# A helical minibinder against archaeal Cas2

A phenylalanine sits on one strand of our target, with aliphatic side chains around it and charged loops nearby. The target is the archaeal CRISPR-associated endoribonuclease Cas2 1, and our binder is a 73-residue miniprotein that faces this site with its second and third helices.

Here is the target: MLHLVVYDISDDGSRARLAKLLEKFGLQRVQYSAFRGELNPNDREVLARQVGKFVRDDRDCIFIIPLCQRCSSTAIVISNTGVELVKEKGVEFV

And here is the starting binder: QSRLIRVAREALAEWRRRGASARQRAGVRGVAGVFAVEIERDPSMEEIARQVLVTMMRKNGMPPDLIERVRRA

Folding the sequences together gives this model.
């Protein structure tokens, strides 16, 4: 399934290492802070677990978003407050 | 261009006028640009884009009145 990964990472070194990890998963850069490509459910789960180390500042966040016209899939948000699921109709932080 | 993206960009411009630095605004502005493209490809992305933008705006300290404009767009 096609995905978009969007991030806001303050530390330059962490940001560069995140970009290399996303390339390793076969994603292609489409903008300064955005990558796009195919992720199966297992790779999506593994990626979500591996990117947490790049979130170090309160303002850091990573979004893993399925791109599907019939999509009922949930976006994954990785931030300093933890890992959350974002449904198409709303976001709730605990 | 979708209404969400127009309102988000207007909110960013107003936040800049209120003294927000380029560093404070950069992540939100970049993501708004990405979603401008993705919403054009697939308009159903607008609701996910709204939630992502609002989340990032809150985390970066955008004033609540500006965030509310974007949420309601």
């Amino acid at each position: 399934m096609l995905h978009l990964v969007v991030y806001d990472i303050s530390d330059d070194g962490s940001r560069a290492r995140l970009a290399k990890l996303l390339e390793k998963f076969g994603l292609q850069r489409v903008q300064y802070s955005a990558f796009r490509g195919e992720l199966n459910p297992n790779d999506r789960e593994v990626l979500a677990r591996q990117v947490g180390k790049f979130v170090r500042d309160d303002r850091d966040c990573i979004f893993i978003i399925p791109l599907c016209q019939r999509c009922s899939s949930t976006a994954i948000v990785i931030s300093n407050t933890g890992v959350e699921l974002v449904k198409e109709k709303g976001v709730e932080f605990v | 261009q979708s209404r969400l993206i127009r309102v988000a960009r207007e909110a960013l411009a107003e936040w800049r006028r209120r003294g927000a630095s380029a560093r404070q605004r950069a992540g939100v502005r970049g993501v708004a640009g990405v979603f401008a493209v993705e919403i054009e490809r697939d308009p159903s992305m607008e609701e996910i884009a709204r939630q992502v933008l609002v989340t990032m705006m809150r985390k970066n300290g955008m004033p609540p009145d500006l965030i509310e404009r974007v949420r309601r767009a």

Every structure and outcome we discuss is computed rather than measured, so real binding may differ. Each mutant is made from the template, meaning the best binder so far.

## The strand surface and its acidic edge

We begin with Glu38 to Asp, Arg41 to Gln and Val52 to Ile, and this mutant underperforms badly in silico. In the template, Glu38 on helix 2 forms a salt bridge with target Arg36, Arg41 sits near that same positive charge, and Val52 on helix 3 rests against target Phe63. The mutant cannot be placed reliably, so we have no new contacts to tell us which mutation is responsible.

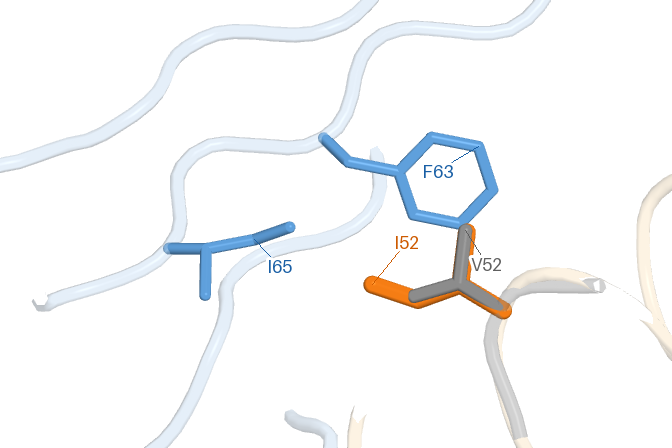
Val52 to Ile near target Phe63 and Ile65, overlaid on the template's pose, with the old side chain gray, the new one orange and target residues blue. These views use one predicted model apiece and draw its polar contacts as dashes; the discussion ignores those that don't recur across predictions.

Now take Asn60 to Arg, on helix 3. By the model, this mutant is far more likely to bind. The asparagine only grazes target Asp8 and Arg59. The arginine forms salt bridges with target Asp8 and Asp60 and a hydrogen bond with Ser10. A long, positive side chain seems to suit these acidic residues well enough to offset the nearby target Arg59 and a lost contact between binder Gln51 and target Val91. We carry Arg60 forward in the template.

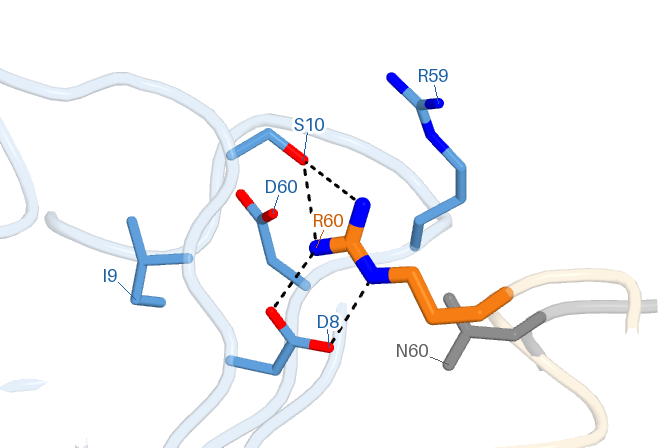
Asn60 to Arg among target Asp8, Ser10, Arg59 and Asp60.

Combining Val31 to Tyr, Val34 to Asp and Val52 to Phe makes binding much less likely, by the model. Binder Val31 normally meets target Val6, Val34 meets target Leu4, Gln31 and Ala34, and Val52 meets target Phe63. No dependable complex emerges for the mutant. Crowding by the rings and a charge against a nonpolar surface are both plausible causes.

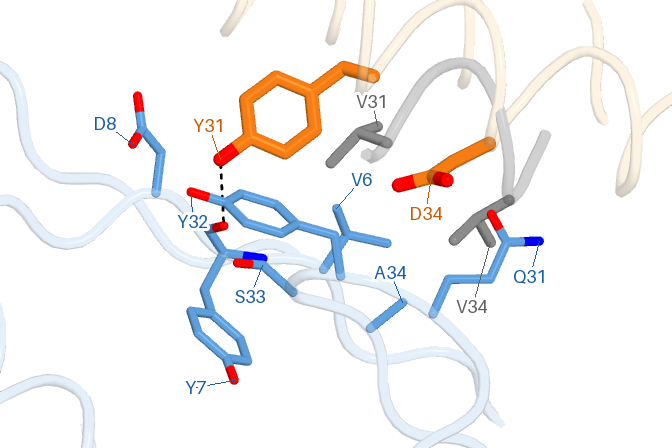
Val31 to Tyr and Val34 to Asp near target Val6, Gln31 and Ala34.

With Glu38 to Leu, Gln51 to Trp and Lys59 to His, the binder underperforms heavily in silico. The template's Gln51 touches target Val86, while its Lys59 lies against target Arg59 and Cys61 and hydrogen bonds to the Asp58 backbone. Leucine cannot keep the salt bridge to target Arg36, but the mutant's position is too uncertain to say more.

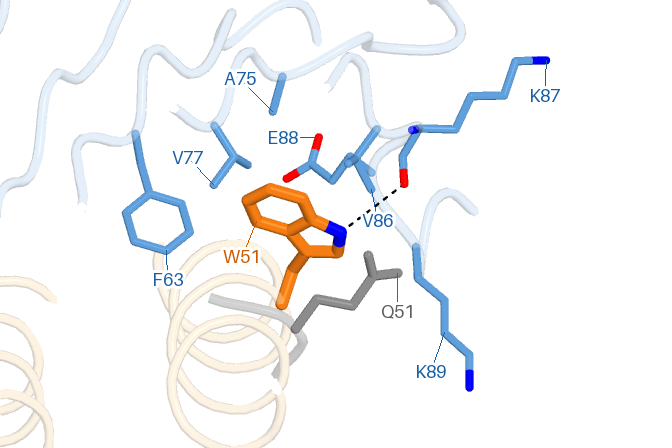
Gln51 to Trp near target Phe63, Val77, Val86 and Glu88.

What about Val52 to Ala alone? The model makes it far less likely to bind. Alanine still touches target Phe63, as valine does. Elsewhere, binder Phe35 loses target Leu4 and binder Asp42 gains target Gln69. We can infer that valine's extra bulk helps seat the helices across the strands.

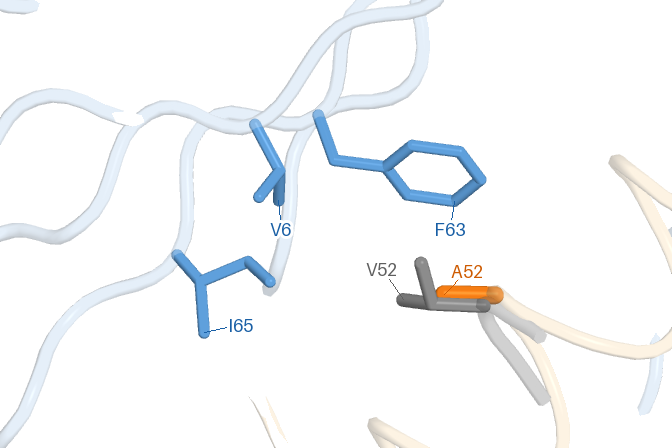
Val52 to Ala beside target Val6, Phe63 and Ile65.

## The loops around the strands

Next come Gly27 to Tyr, Arg41 to Val and Asp42 to Val, which together underperform by a wide margin in silico. On helix 2, Tyr27 presses against target Asp8 and Ser33, which glycine hardly reaches, and hydrogen bonds to target Arg15. Val41 removes a like charge near target Arg36, and Val42, in the binder's loop, settles against target Gln69. However, binder Arg60 loses its packing on target Asp8 and its hydrogen bond to Ser10, so the added contacts may come at the expense of better ones.

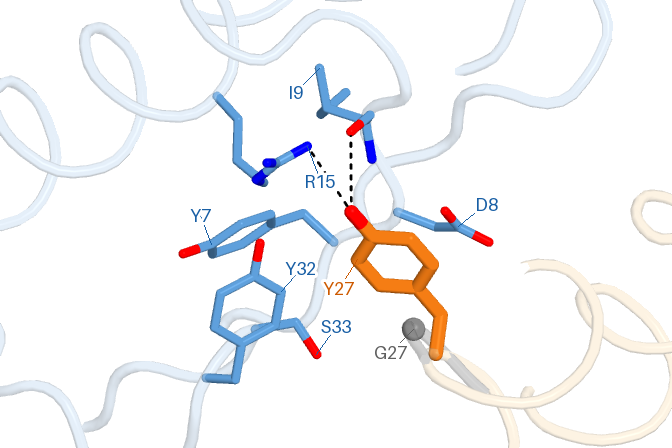
Gly27 to Tyr near target Asp8, Arg15 and Ser33.

Change Arg60 to Asp, and binding becomes far less likely, by the model. The salt bridges to target Asp8 and Asp60 disappear, along with the hydrogen bond to Ser10, and a negative charge now sits beside Asp8. This supports the idea that these acidic residues favor a positive partner.

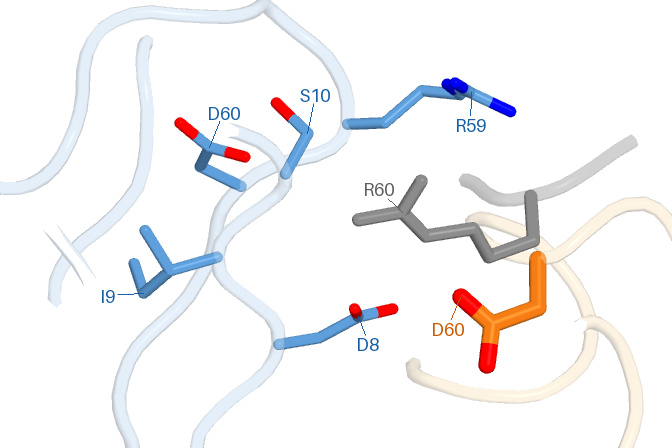
Arg60 to Asp among target Asp8, Ser10 and Asp60.

The mutant carrying Glu38 to Arg, Ser44 to Asn and Glu47 to Phe strongly underperforms in silico. On helix 3, Asn44 stays as marginal as the serine, while Phe47 turns a faint touch on target Glu88 into packing along Val86, Lys87 and Glu88. Arg38 reaches target Leu67 but gives up the salt bridge to Arg36. That loss is a reasonable suspect, though it is not tested alone.

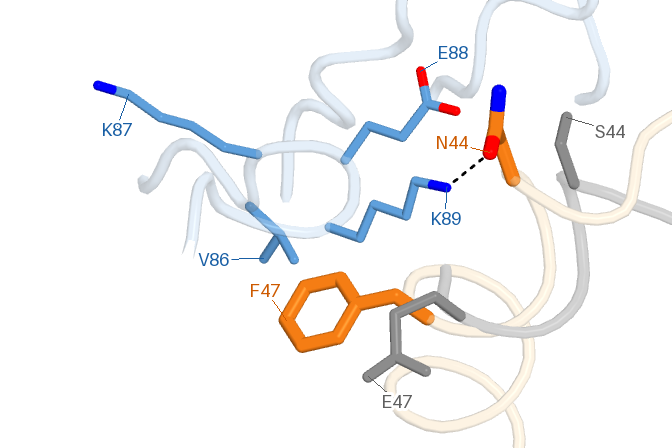
Glu47 to Phe and Ser44 to Asn near target Val86, Lys87 and Glu88.

Lys59 to Arg, on its own, underperforms in silico. The charge is unchanged and the contact with target Cys61 survives, but the side chain trades its hydrogen bond to the target's Asp58 backbone for one to Ser79 and leaves target Arg59. Binder Phe35 also loses target Leu4. In this template, the broader tip of arginine apparently settles in a less useful place.

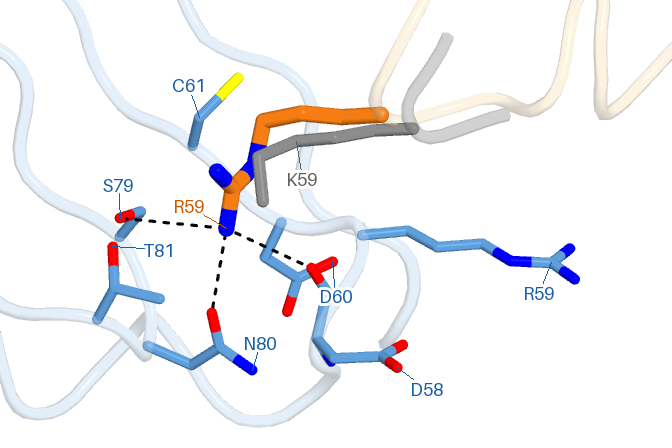
Lys59 to Arg near target Asp58, Cys61 and Ser79.

Put Val31 to Ala, Gln51 to Glu and Lys59 to Arg together, and the model finds binding much less likely. In the template, these positions touch target Val6, Val86 and the Asp58 loop, respectively. Alanine offers less nonpolar surface and glutamate adds a charge, but without a trustworthy pose we cannot separate the effects.

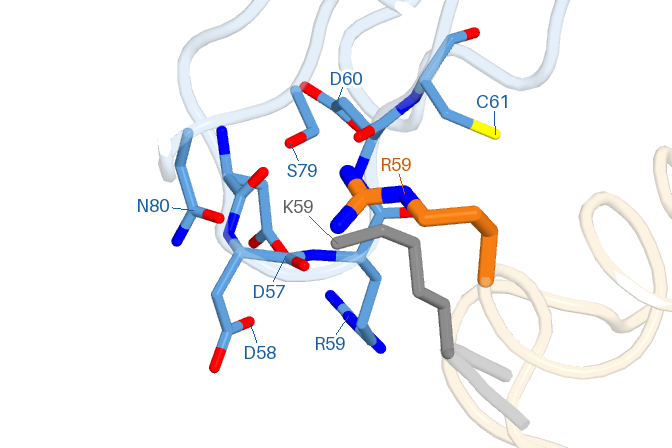
Lys59 to Arg, overlaid on the template's pose, near target Asp58, Arg59 and Cys61.

Ile48 to Ala, on helix 3, underperforms the template in silico. Isoleucine spans target Ile65, Ala75 and Val86, whereas alanine just brushes Ile65, probably leaving that hydrophobic patch poorly covered. Farther along the helix, binder Arg60 loses its packing against target Asp8 and its hydrogen bond to Ser10.

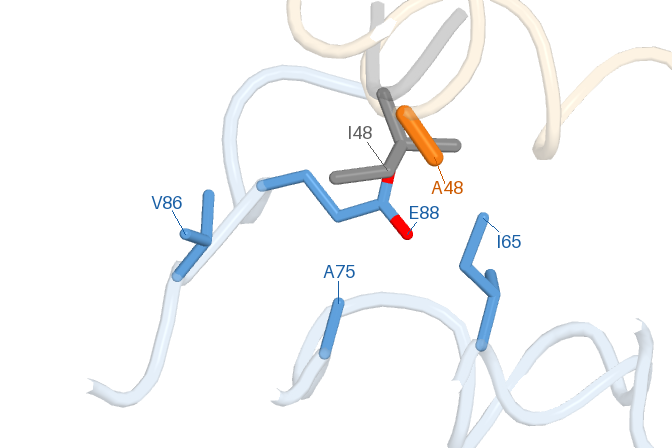
Ile48 to Ala beside target Ile65, Ala75 and Val86.

## The target's Tyr32 and Asp58 loops

Moving to helix 2, Ala26 to Ile is about as likely to bind as the template, by the model. Alanine has no consistent partner, and isoleucine reaches target Tyr32. The extra contact brings no evident benefit, so we keep Ala26.

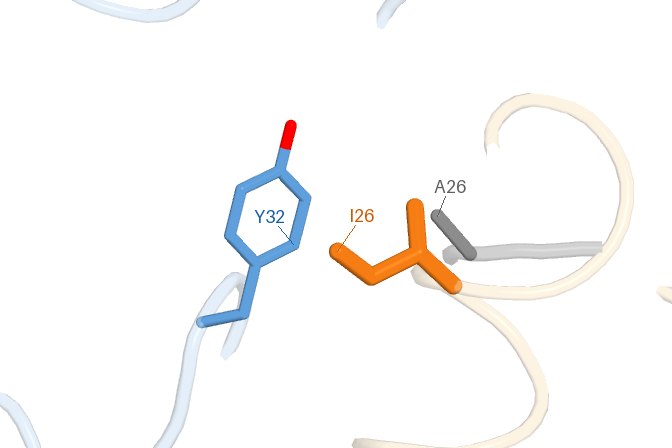
Ala26 to Ile beside target Tyr32.

Ala26 to Phe, Lys59 to Asn and Arg60 to Thr give a mutant that greatly underperforms in silico. Phe26 finds no lasting contact, and Asn59 hydrogen bonds to the backbone of target Arg59 instead of Asp58. Thr60 scarcely reaches target Asp8 and makes no salt bridges. That loss fits the other results at position 60, although the accompanying mutations may contribute.

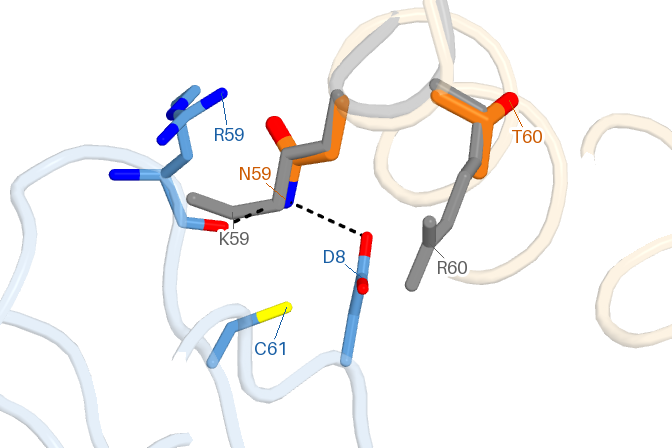
Lys59 to Asn and Arg60 to Thr near target Asp8, Arg59 and Cys61, with the template overlaid on the mutant's pose.

Now combine Val34 to Ala, Thr55 to Tyr and Lys59 to Arg. This mutant outperforms the template in silico. Binder Ala34 keeps target Leu4 and Gln31 but lets go of target Ala34. On helix 3, Tyr55 extends threonine's contact with target Phe63 to Cys61, Val77 and Phe93. Binder Arg59 this time preserves the hydrogen bond to the target's Asp58 backbone and adds one to Asn80.

Helix 2 also gains backbone hydrogen bonds from Gly27 and Val31 to target Ser33, and its Ala26 meets target Tyr32. Perhaps the smaller residue at 34 lets the helix sit closer, but we cannot credit any one mutation. All three enter the template.

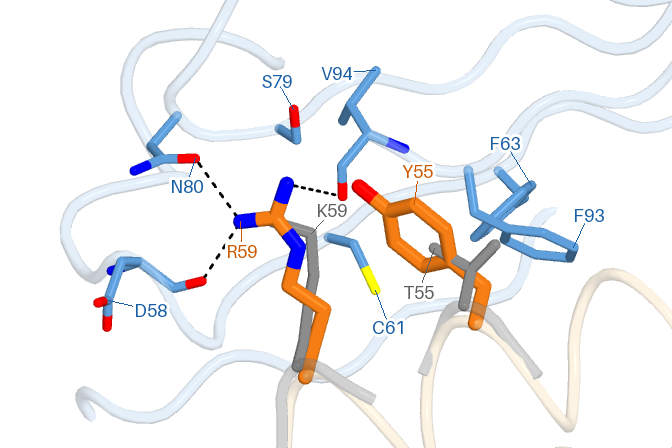
Lys59 to Arg and Thr55 to Tyr near target Asp58, Phe63, Asn80 and Phe93.

Ala26 to Leu, Gly27 to Pro and Asp42 to Asn perform on a par with this template in silico. Leu26 retains target Tyr32, and Asn42 retains target Gln69. Pro27 keeps the backbone hydrogen bond to target Ser33 and adds packing against Asp8 and Tyr32. Meanwhile, binder Val31 loses its bond to Ser33 and binder Met56 loses target Val6 and Tyr7. Gains and losses may cancel, and the template stays.

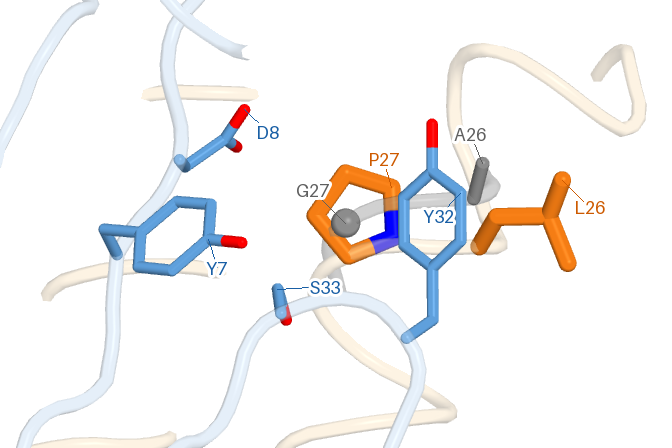
Gly27 to Pro and Ala26 to Leu near target Asp8, Tyr32 and Ser33.

## The target's Leu4 and Phe93 patches

With Ala34 to Phe, Arg41 to Glu and Asp42 to Thr, the mutant is far less likely to bind, by the model. Phe34 adds target Val30 and Ala34 to this position's contacts, but helix 2 loses its hold on target Tyr32 and Ser33, as though the ring props it away. Glu41 only skims target Arg36 despite its opposite charge, and Thr42 loses target Gln69.

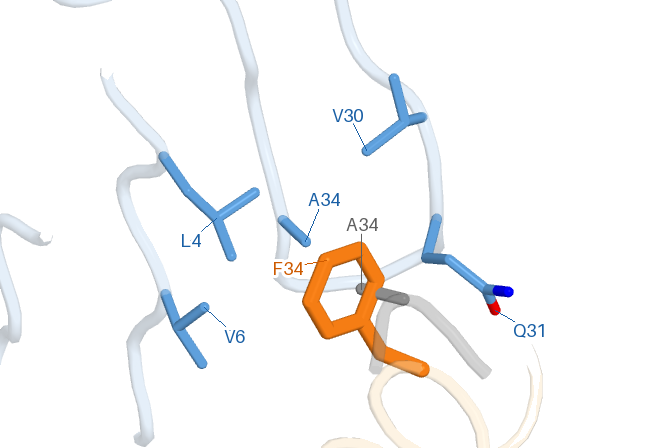
Binder Ala34 to Phe near target Leu4, Val30, Gln31 and Ala34.

Phe35 to Lys, Glu47 to Val and Tyr55 to Trp together underperform severely in silico. In the template, Phe35 on helix 2 covers target Leu4 and Ile65, Glu47 has no stable partner, and Tyr55 lies against target Phe63 and Phe93. The model cannot settle on a placement for the mutant. A charge on the hydrophobic patch could explain this, as could the larger ring at 55.

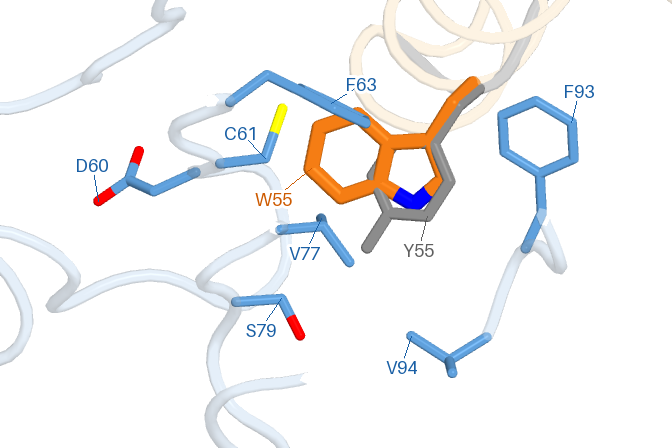
Tyr55 to Trp, overlaid on the template's pose, near target Cys61, Phe63 and Phe93.

Consider Gly30 to Asn, Glu38 to Asp and Arg58 to Glu: by the model, binding is much less likely. Asp38 keeps the salt bridge to target Arg36 but no longer packs against it, and position 58 has no regular contact either way. Asn30, like glycine, only grazes target Ser33, yet helix 2 loses its backbone bonds to that serine and its contact with target Tyr32. A side chain at 30 may obstruct the close approach.

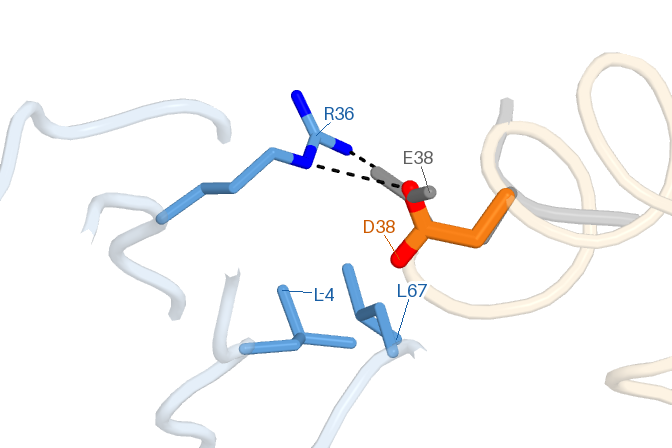
Glu38 to Asp near target Leu4, Arg36 and Leu67.

Tyr55 to Thr leaves the binder about equally likely to bind, by the model. Threonine keeps target Phe63 and gives up Cys61, Val77 and Phe93, while binder Arg59 picks up target Cys61. So the tyrosine's broad packing seems unnecessary for the earlier gain. The template keeps Tyr55.

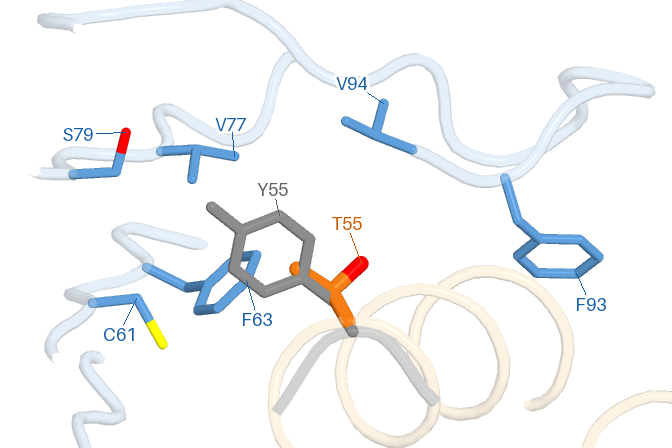
Tyr55 to Thr near target Cys61, Phe63, Val77 and Phe93.

## The whole interface

Our best design carries Val34 to Ala, Thr55 to Tyr, Lys59 to Arg and Asn60 to Arg. It far outperforms the starting binder in silico, and its interface is predicted with confidence.

Its sequence is: QSRLIRVAREALAEWRRRGASARQRAGVRGVAGAFAVEIERDPSMEEIARQVLVYMMRRRGMPPDLIERVRRA

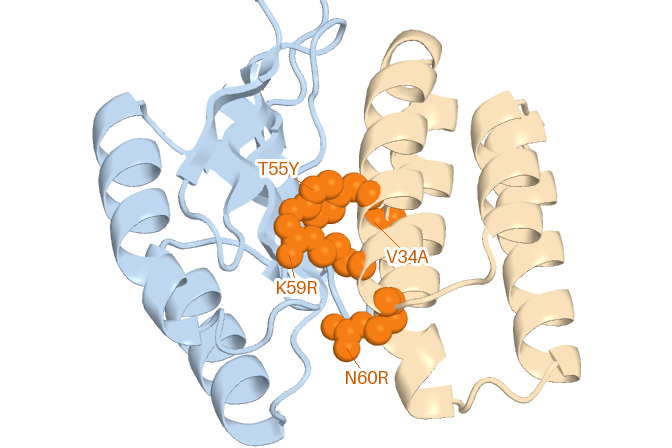
The final complex, with the target pale blue, the binder pale orange and side chains that differ from the start shown as orange spheres.

So what does this target want? Most clearly, the predictions favor arginine at binder position 60, reaching target Asp8, Ser10 and Asp60. They also favor hydrophobic cover over the strands, with Val52 on target Phe63 and isoleucine at 48, since alanine underperforms at both. Binder Val31, Phe35 and Met56 extend that cover, and Glu38 pairs with target Arg36, though none is tested alone.

Along helix 2, the predictions lean toward small residues at 30 and 34, which may let the backbone reach target Ser33. Position 59 appears to suit a long, positive side chain that bonds to the target's Asp58 backbone, with the choice of lysine or arginine depending on the other mutations. Position 55 accepts threonine or tyrosine, and 26 accepts larger aliphatic residues. The predictions argue against an acid at 60 and, more tentatively, against charges on the hydrophobic face or bulky rings that gain contacts while disturbing existing hydrogen bonds.